# Minibinder designs against endoribonuclease YbeY

Target, YbeY: MKGADPDSFYSVSADVIIRDCEWFDVTGFEDGDIEQHIRGVLFLVLNYAGFLKHIHEVEVAVLLTDDGELEQLNHEFRHKNGPTNVLSFPSHEFSRDDFSSLPIQEDEKFFLGDVAISYQRISQESIEQTKTFKAHFTHILVHSFLHLLGYDHVEESDAEIMERVEISIMNSMGFKDPYLLEHVADTLQIKY

Starting binder: RVRRWSPEEAEEMLERLIERLERKRERVRRWREENGSDDEDARAVLQYRFAFYLLRRFLEELQ

Co-folded model of the target and the binder:
Amino acid sequence: MKGADPDSFYSVSADVIIRDCEWFDVTGFEDGDIEQHIRGVLFLVLNYAGFLKHIHEVEVAVLLTDDGELEQLNHEFRHKNGPTNVLSFPSHEFSRDDFSSLPIQEDEKFFLGDVAISYQRISQESIEQTKTFKAHFTHILVHSFLHLLGYDHVEESDAEIMERVEISIMNSMGFKDPYLLEHVADTLQIKY
Amino acid sequence: RVRRWSPEEAEEMLERLIERLERKRERVRRWREENGSDDEDARAVLQYRFAFYLLRRFLEELQ
């Protein structure tokens, strides 16, 4: 078992707002599949982290947009310039092992947070890292959802823990280790 | 142009965005009471502002 009780009811939802039509034509997704993919990734992250032992109804919002909007949001909300691949807005301050104390009403939804993702950054980065768009997008989703759960990578030991969790979740979905360097020399020599 | 919403899809999404905004506003109120603070960069406040941003952007797309 991945931590969830298979006899329990779970409601995991992602409200997806698509602001750039290129997201509808993403390689590796059929029409309408991207929203279901996001929900599936969220479930796996929550299940792996043991969050679903405590909270059965969880929601996120995901804004699928472009570089221009992410640059604007990065400036407005982070006071930084330039494009970024993803911005995460957690609703609550967790540590990665501190879920058991949350008081939840039986019929309340828990808003985990919001995420905004740039199509162009994901596309460019997947080329640079020699990954499919789907693999890289999936990794960014896992990374973002872990941030909403209080994982971080400020300290090296925290980064190592977060990377191990990301690798485990990605592997469970059939993707390769997202931090694997197949050829260091090839990577350094080829800039796509 | 972004994807157009059916009237039913738009209404459902609007309801969810409004509900989300109201819950985040309540979270800001509780946070301020518990911490005695007006910090505009507090996580709860930033979350509320972004929820408002999402609602505003959605409404703009319905025009």

All structures here are computed, and each change in binding reflects a prediction model's assessment of the interface, not a measurement.

## The acidic strands and their border

Design 1 makes R20H in binder helix 1. The predicted effect on affinity is detrimental. In the starting design, the first reference, Arg20 forms salt bridges with target Asp15, Glu59 and Asp114, hydrogen-bonds to the Val60 backbone and lies against Ala61 and Phe111. The variant has no reliable pose, perhaps because histidine is too short and too rarely charged to serve these acids.

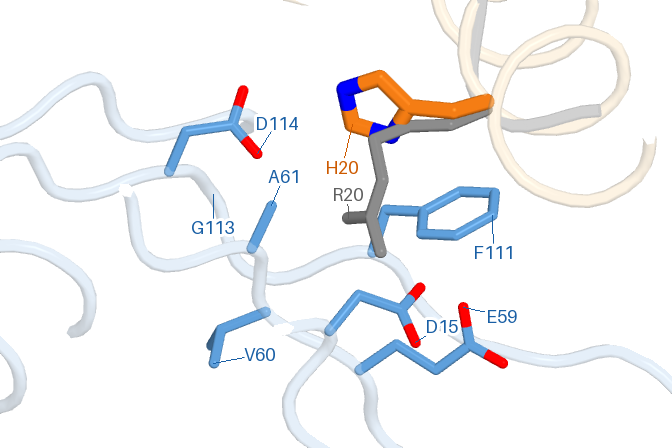
R20H laid onto the earlier pose near target Asp15, Glu59 and Asp114, with the old side chain gray, the new one orange and target residues blue. Dashes in these pictures mark polar contacts in a single prediction; the text follows the consensus of the predictions, so the two can differ.

Design 2 makes A51S in helix 2. Following this edit, the binder is predicted to bind far more tightly. Ala51 has no steady target contact, and Ser51 only grazes target Asp114, while binder Arg20 and Arg23 lose some packing. A hydroxyl may suit the nearby carboxylate, but the contacts do not explain so large a gain. This design becomes the reference.

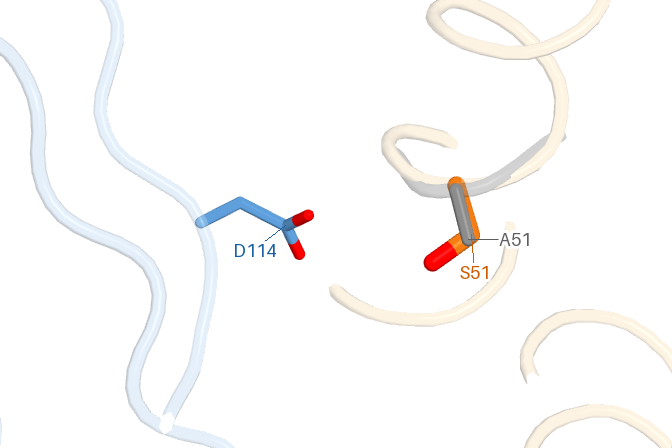
A51S beside target Asp114.

Design 3 makes R57M, late in helix 2. Of the reference and this variant, the better predicted binder is the variant. Arg57 pairs with target Glu69 but also sits close to the like charge of target Arg19. Methionine keeps the packing on Arg19, and relief from repulsion plausibly outweighs the lost salt bridge. R57M is carried forward.

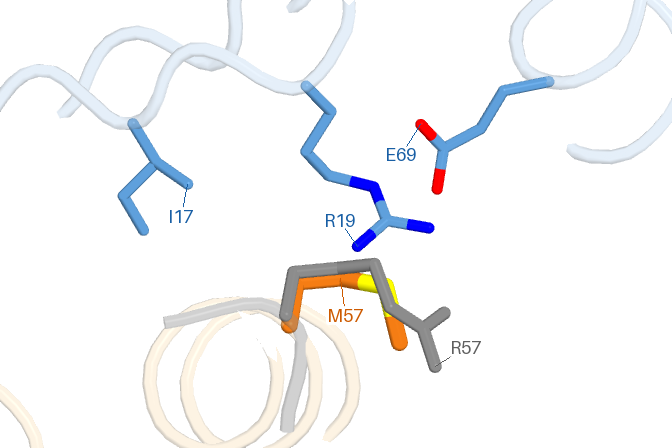
R57M with target Ile17, Arg19 and Glu69.

## The Phe89 region and the helix 1 face

Design 4 combines V2R in the N-terminal loop with Q47L in helix 2. Per the model, the pair probably impairs recognition of the target. Val2 rests on target Phe24, whereas Arg2 finds no steady partner. Leu47 packs on target Phe89, Pro90 and Ser91 but cannot make the hydrogen bond from Gln47 to the Pro90 backbone. Binder Asp41 also loses its packing on target His79. Neither edit can be blamed alone, and both are dropped.

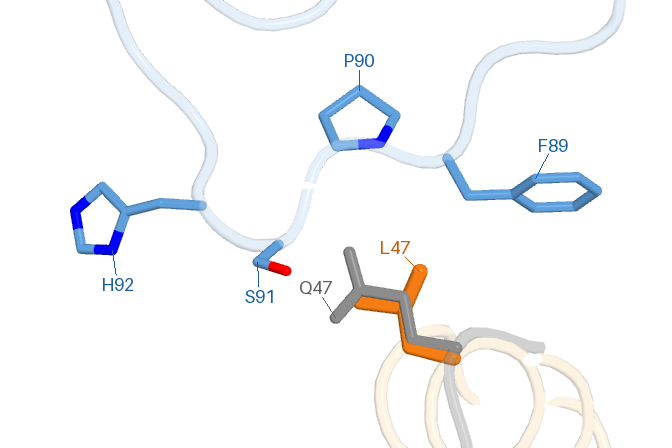
Q47L with target Phe89, Pro90, Ser91 and His92.

Design 5 makes F50W in helix 2. Its expected effect on affinity is unfavorable. Phe50 sits among target Leu73, Phe77, Phe89 and Asp114. Tryptophan keeps these neighbors, reaches Ala116 and hydrogen-bonds to Asp114, yet binder Lys24 and Asp41 lose their packing on target Phe111 and His79. The larger ring may disturb the fit elsewhere, so Phe50 stays.

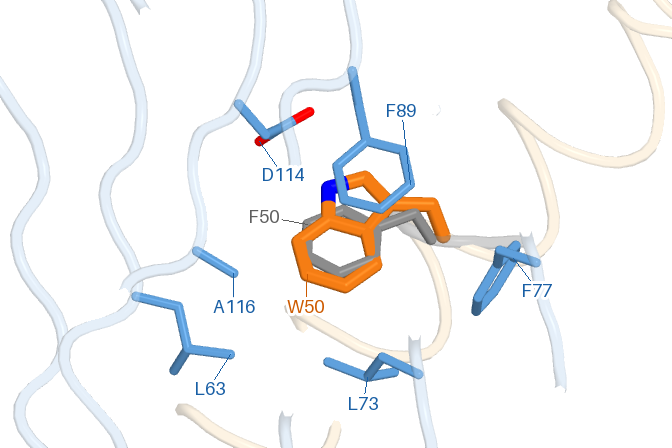
F50W among target Leu73, Phe77, Phe89, Asp114 and Ala116.

Design 6 makes R20K. With this edit, the binder is predicted to bind far less tightly. Lysine retains arginine's salt bridges to target Asp15 and Glu59 and its contact with Phe111, and that ring trades binder Lys24 for Arg23. So little change hardly explains the size of the loss, though arginine's broad guanidinium group may engage the acids better than an amine does.

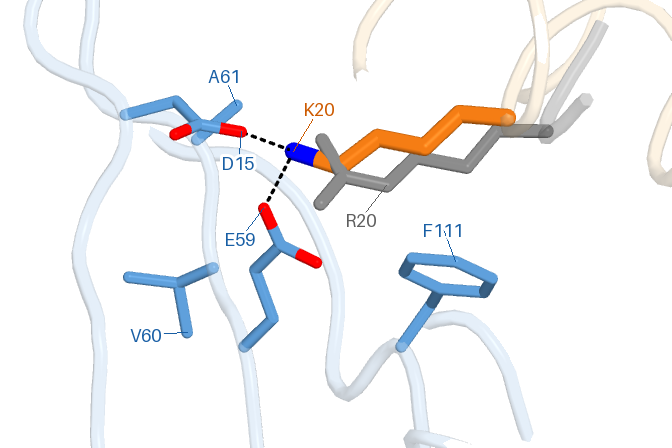
R20K with target Asp15, Glu59 and Phe111.

Design 7 makes L46K in helix 2. Between it and the reference, neither is clearly the better predicted binder. Lysine's long stem preserves leucine's packing on target Phe77, and it adds a hydrogen bond to that residue's backbone. Meanwhile binder Val2 leaves target Phe24. The position appears to tolerate a charge, but the reference keeps Leu46.

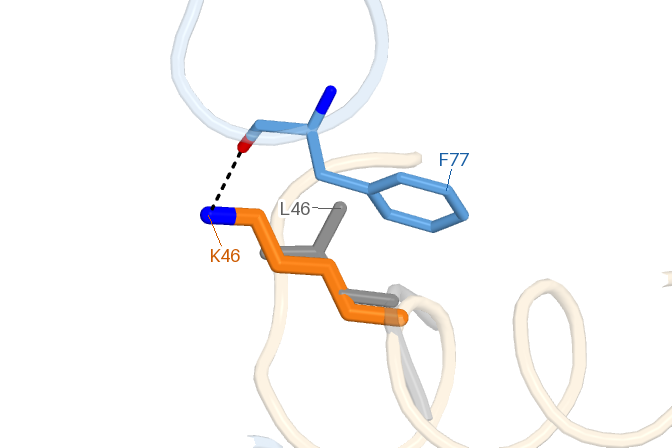
L46K against target Phe77.

Design 8 makes R20P. The model suggests that this severely impairs recognition, and it gives no dependable pose. Proline cannot replace the salt bridges to target Asp15 and Glu59, has little reach toward Phe111, and may also kink helix 1. The edit is discarded.

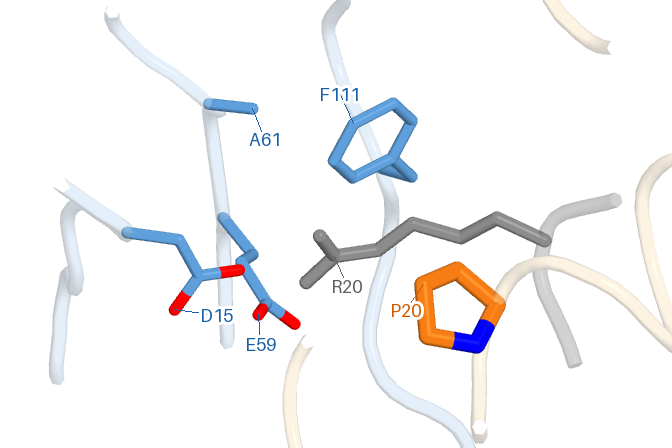
R20P near target Asp15, Glu59, Ala61 and Phe111.

## The N-terminal loop and target Asp15

Design 9 makes V2N. Little or no effect on affinity is expected. Valine's packing on target Phe24 disappears, and asparagine makes no steady contact in its place. That hydrophobic touch seems to contribute little, which also makes its loss a weak explanation for design 4. The reference is unchanged.

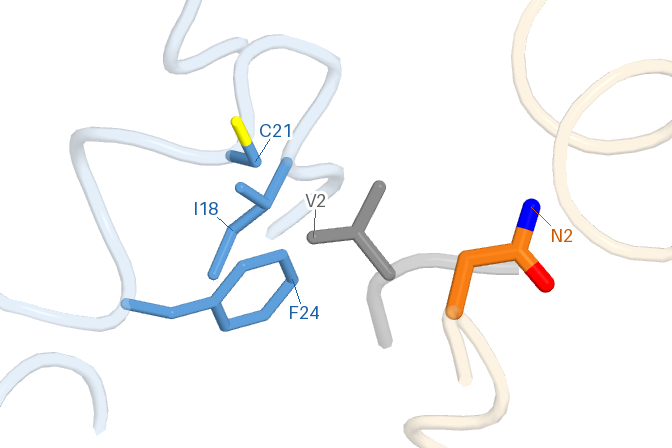
V2N near target Ile18, Cys21 and Phe24.

Design 10 makes R16K in helix 1. After this edit, modelled binding is weaker. Both side chains form a salt bridge with target Asp15. Elsewhere, binder Gln47 gains packing and a backbone hydrogen bond at target Phe89, and binder Val2 loses Phe24. These shifts give no clear cause, although arginine's geometry may again matter beyond its charge. Arg16 stays.

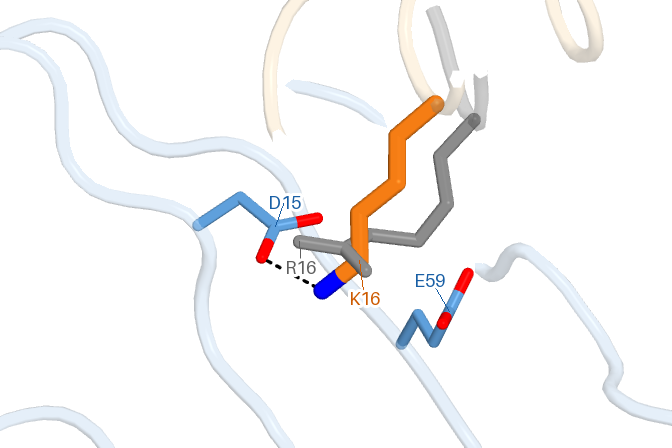
R16K with target Asp15 and Glu59.

Design 11 combines R3N in the N-terminal loop with R56E in helix 2. Of the two designs, the variant is predicted to bind better than the reference. Arg3 forms a salt bridge with target Glu35, whereas Asn3 packs on Ile18 and hydrogen-bonds to its backbone. Binder Trp5 also settles on target Ile17, while binder Lys24 loses its packing on Phe111. The loop may lie better along the target's strand, but R56E could contribute through charge or helix stability, even though neither residue at 56 has a steady target contact. Both edits enter the reference, with the credit undivided.

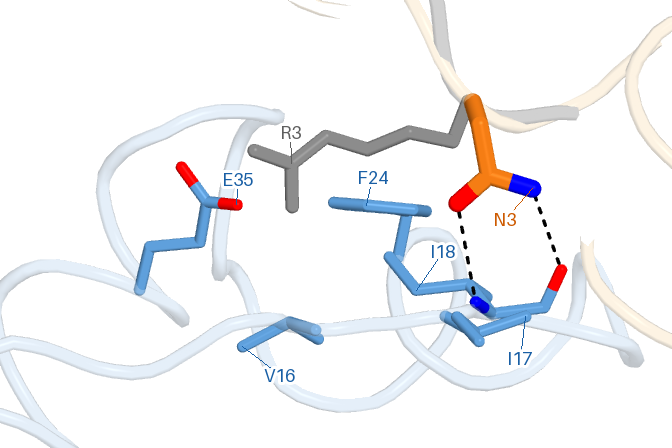
R3N with target Ile17, Ile18 and Glu35.

Design 12 makes R16E. According to the model, this probably does great damage to recognition. Arg16 pairs with target Asp15, and the variant has no trustworthy pose. Glutamate would put a negative charge beside that acid, so repulsion is a likely reason why reversal costs more than lysine does. It is not retained.

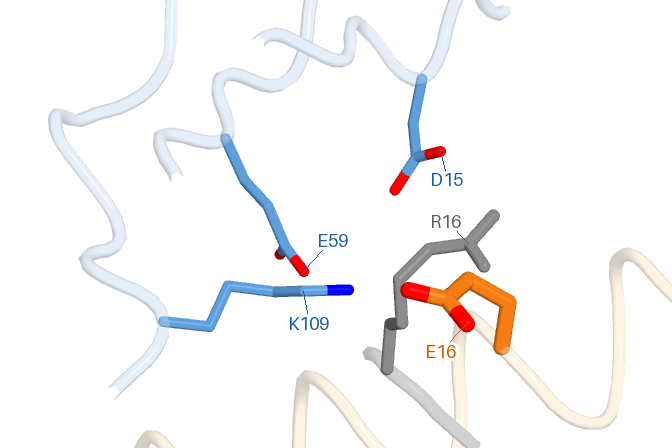
R16E near target Asp15, Glu59 and Lys109.

Design 13 repeats R20K on the current reference. The computed effect on affinity is detrimental. This time lysine keeps only the packing on target Phe111 and loses the salt bridges to Asp15 and Glu59. New contacts from binder Arg23, Gln47 and Ser51, the last a hydrogen bond to target Asp114, apparently do not compensate. Arginine is preferred in both backgrounds and remains.

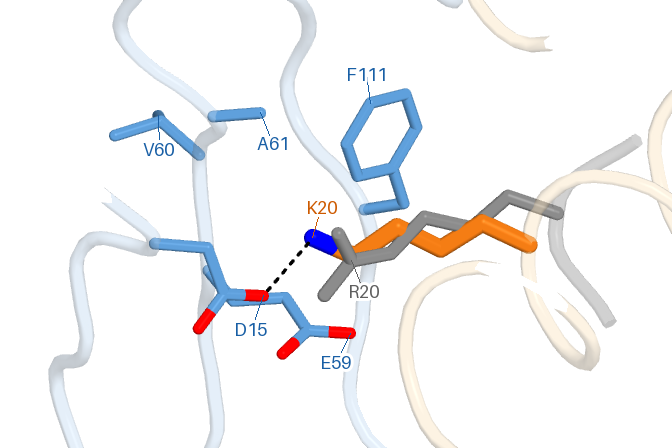
R20K with target Asp15, Glu59, Ala61 and Phe111.

## Along helix 2 and around the rim

Design 14 combines D41W, in the loop before helix 2, with L54Q, in that helix. Following these edits, the binder is expected to hold the target less tightly. Asp41 packs on and hydrogen-bonds to target His79, while Trp41 has no steady contact. Leu54 covers target Ile17 and Leu63, while the polar Gln54 touches only Leu63. The pose shifts, drawing binder Met13 and Arg16 into new contacts and breaking the hydrogen bond from binder Asn3 to the target Ile18 backbone. Either edit could be responsible, and neither is kept.

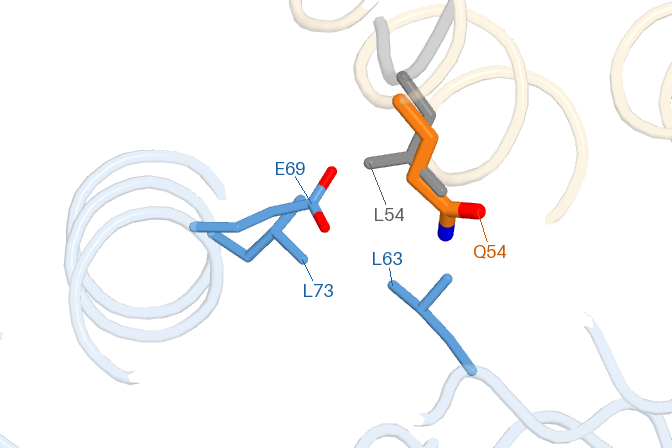
L54Q near target Leu63, Glu69 and Leu73, with the old binder laid onto the new pose.

Design 15 makes Y53L in helix 2. Neither the reference nor this variant is predicted to be the stronger binder. Tyr53 hydrogen-bonds to target Glu69 and packs on it and Leu73, whereas leucine merely brushes Leu73 and Phe77. Binder Met57 gains packing on target Leu63 and Glu69 and a backbone hydrogen bond to Arg19, which may offset the loss. The reference keeps Tyr53.

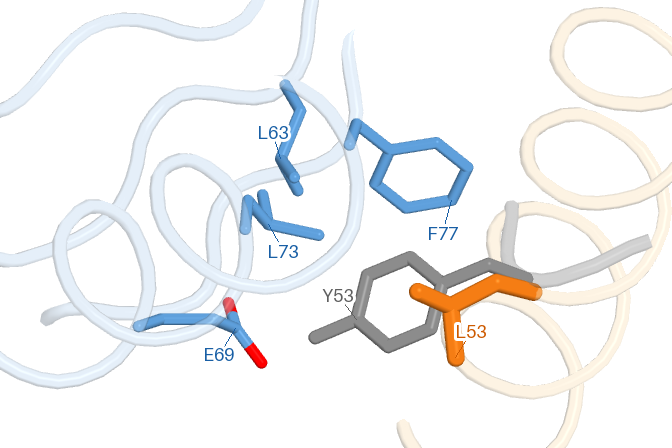
Y53L with target Leu63, Glu69, Leu73 and Phe77.

Design 16 makes R43F, early in helix 2. Per the model, this probably enhances recognition. Arg43 contacts only target Glu93, through packing and a salt bridge, while Phe43 lies along Pro90, Ser91, His92 and Glu93. Binder Lys24 regains target Phe111, and binder Gln47 exchanges its Pro90 hydrogen bond for packing on Phe89, though binder Leu46 leaves Phe77. Broad ring contact seems to suit this stretch better than an ion pair. This design becomes the reference.

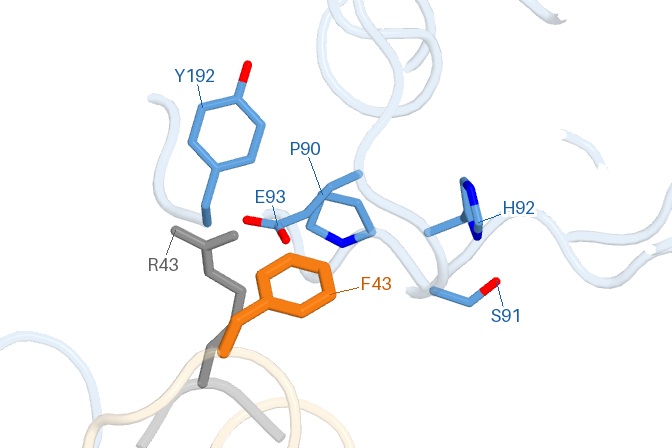
R43F along target Pro90, Ser91, His92 and Glu93.

Design 17 makes V2I. No appreciable effect on affinity is predicted. Val2 now only skims target Phe24, while isoleucine packs on Ile18, Arg19, Cys21 and Phe24. Since adding contacts here matters as little as removing them with asparagine, the position appears peripheral. Val2 stays.

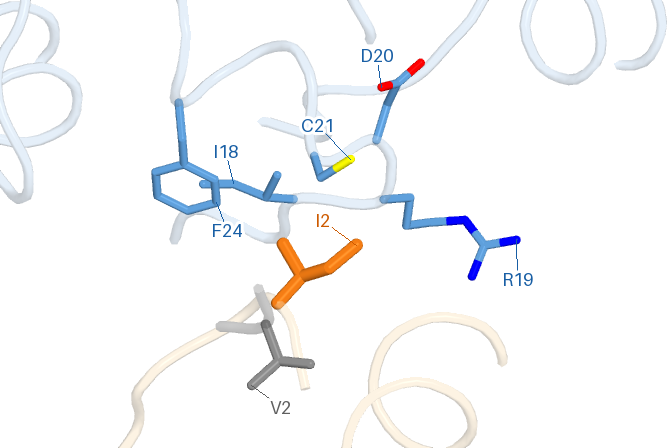
V2I with target Ile18, Arg19, Cys21 and Phe24.

Design 18 makes R23M in helix 1. With this edit, the binder is predicted to bind about as tightly as the reference. The salt bridge to target Asp107 goes, and methionine has no steady partner, but binder Arg27 gains hydrogen bonds to target Ser91 and His92. The bridge may be dispensable, or these bonds may replace it. The edit is not carried forward.

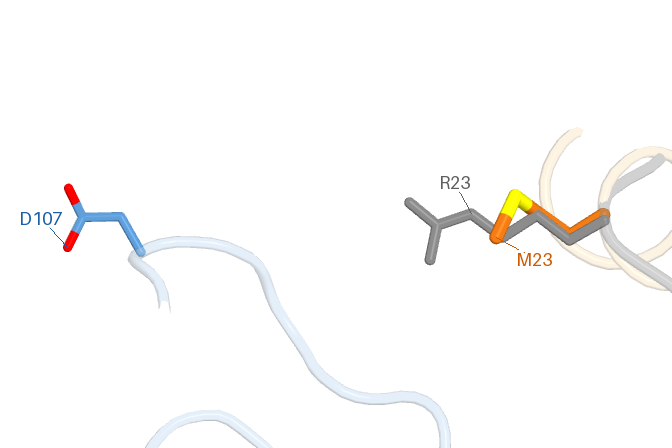
R23M beside target Asp107.

## The overall design and the target's preferences

Design 16 is the best overall, carrying R3N, R43F, A51S, R56E and R57M. It has a confidently modelled interface and is predicted to bind far better than the start.

Final binder: RVNRWSPEEAEEMLERLIERLERKRERVRRWREENGSDDEDAFAVLQYRFSFYLLEMFLEELQ

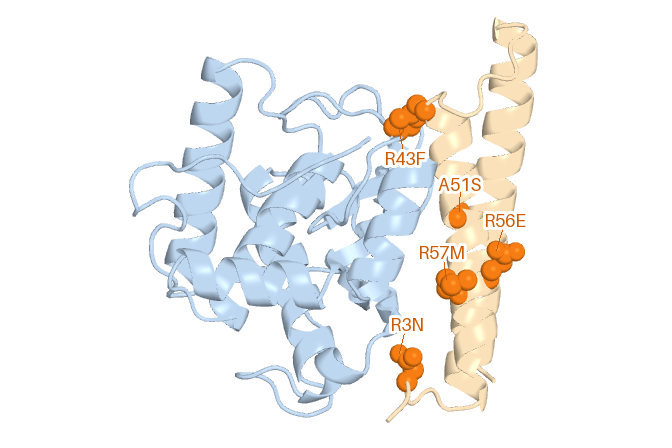
The final complex, with the target pale blue, the binder pale orange and side chains that differ from the start as orange spheres.

The predictions favor arginine at binder positions 16 and 20, facing target Asp15 and, for Arg20, Glu59 and Phe111. Even lysine falls short at both. Histidine or proline at 20 and glutamate at 16 are also to be avoided.

On helix 2, they favor phenylalanine over tryptophan at 50, among target Leu73, Phe77 and Phe89, and phenylalanine over arginine at 43, along Pro90 to Glu93. Serine is strongly preferred to alanine at 51, near target Asp114, for reasons that remain unclear. At 57, neutral methionine suits target Arg19 better than a like charge does.

Support for Asn3 against the target Ile18 backbone comes only together with Glu56. Likewise, Asp41 at target His79, Leu54 on Ile17 and Leu63, and Gln47 at Pro90 look worth keeping, but each changes only as part of a pair. Binder positions 2, 23, 46 and 53 tolerate the single edits tried. Throughout, extra contacts alone are a poor guide to predicted binding.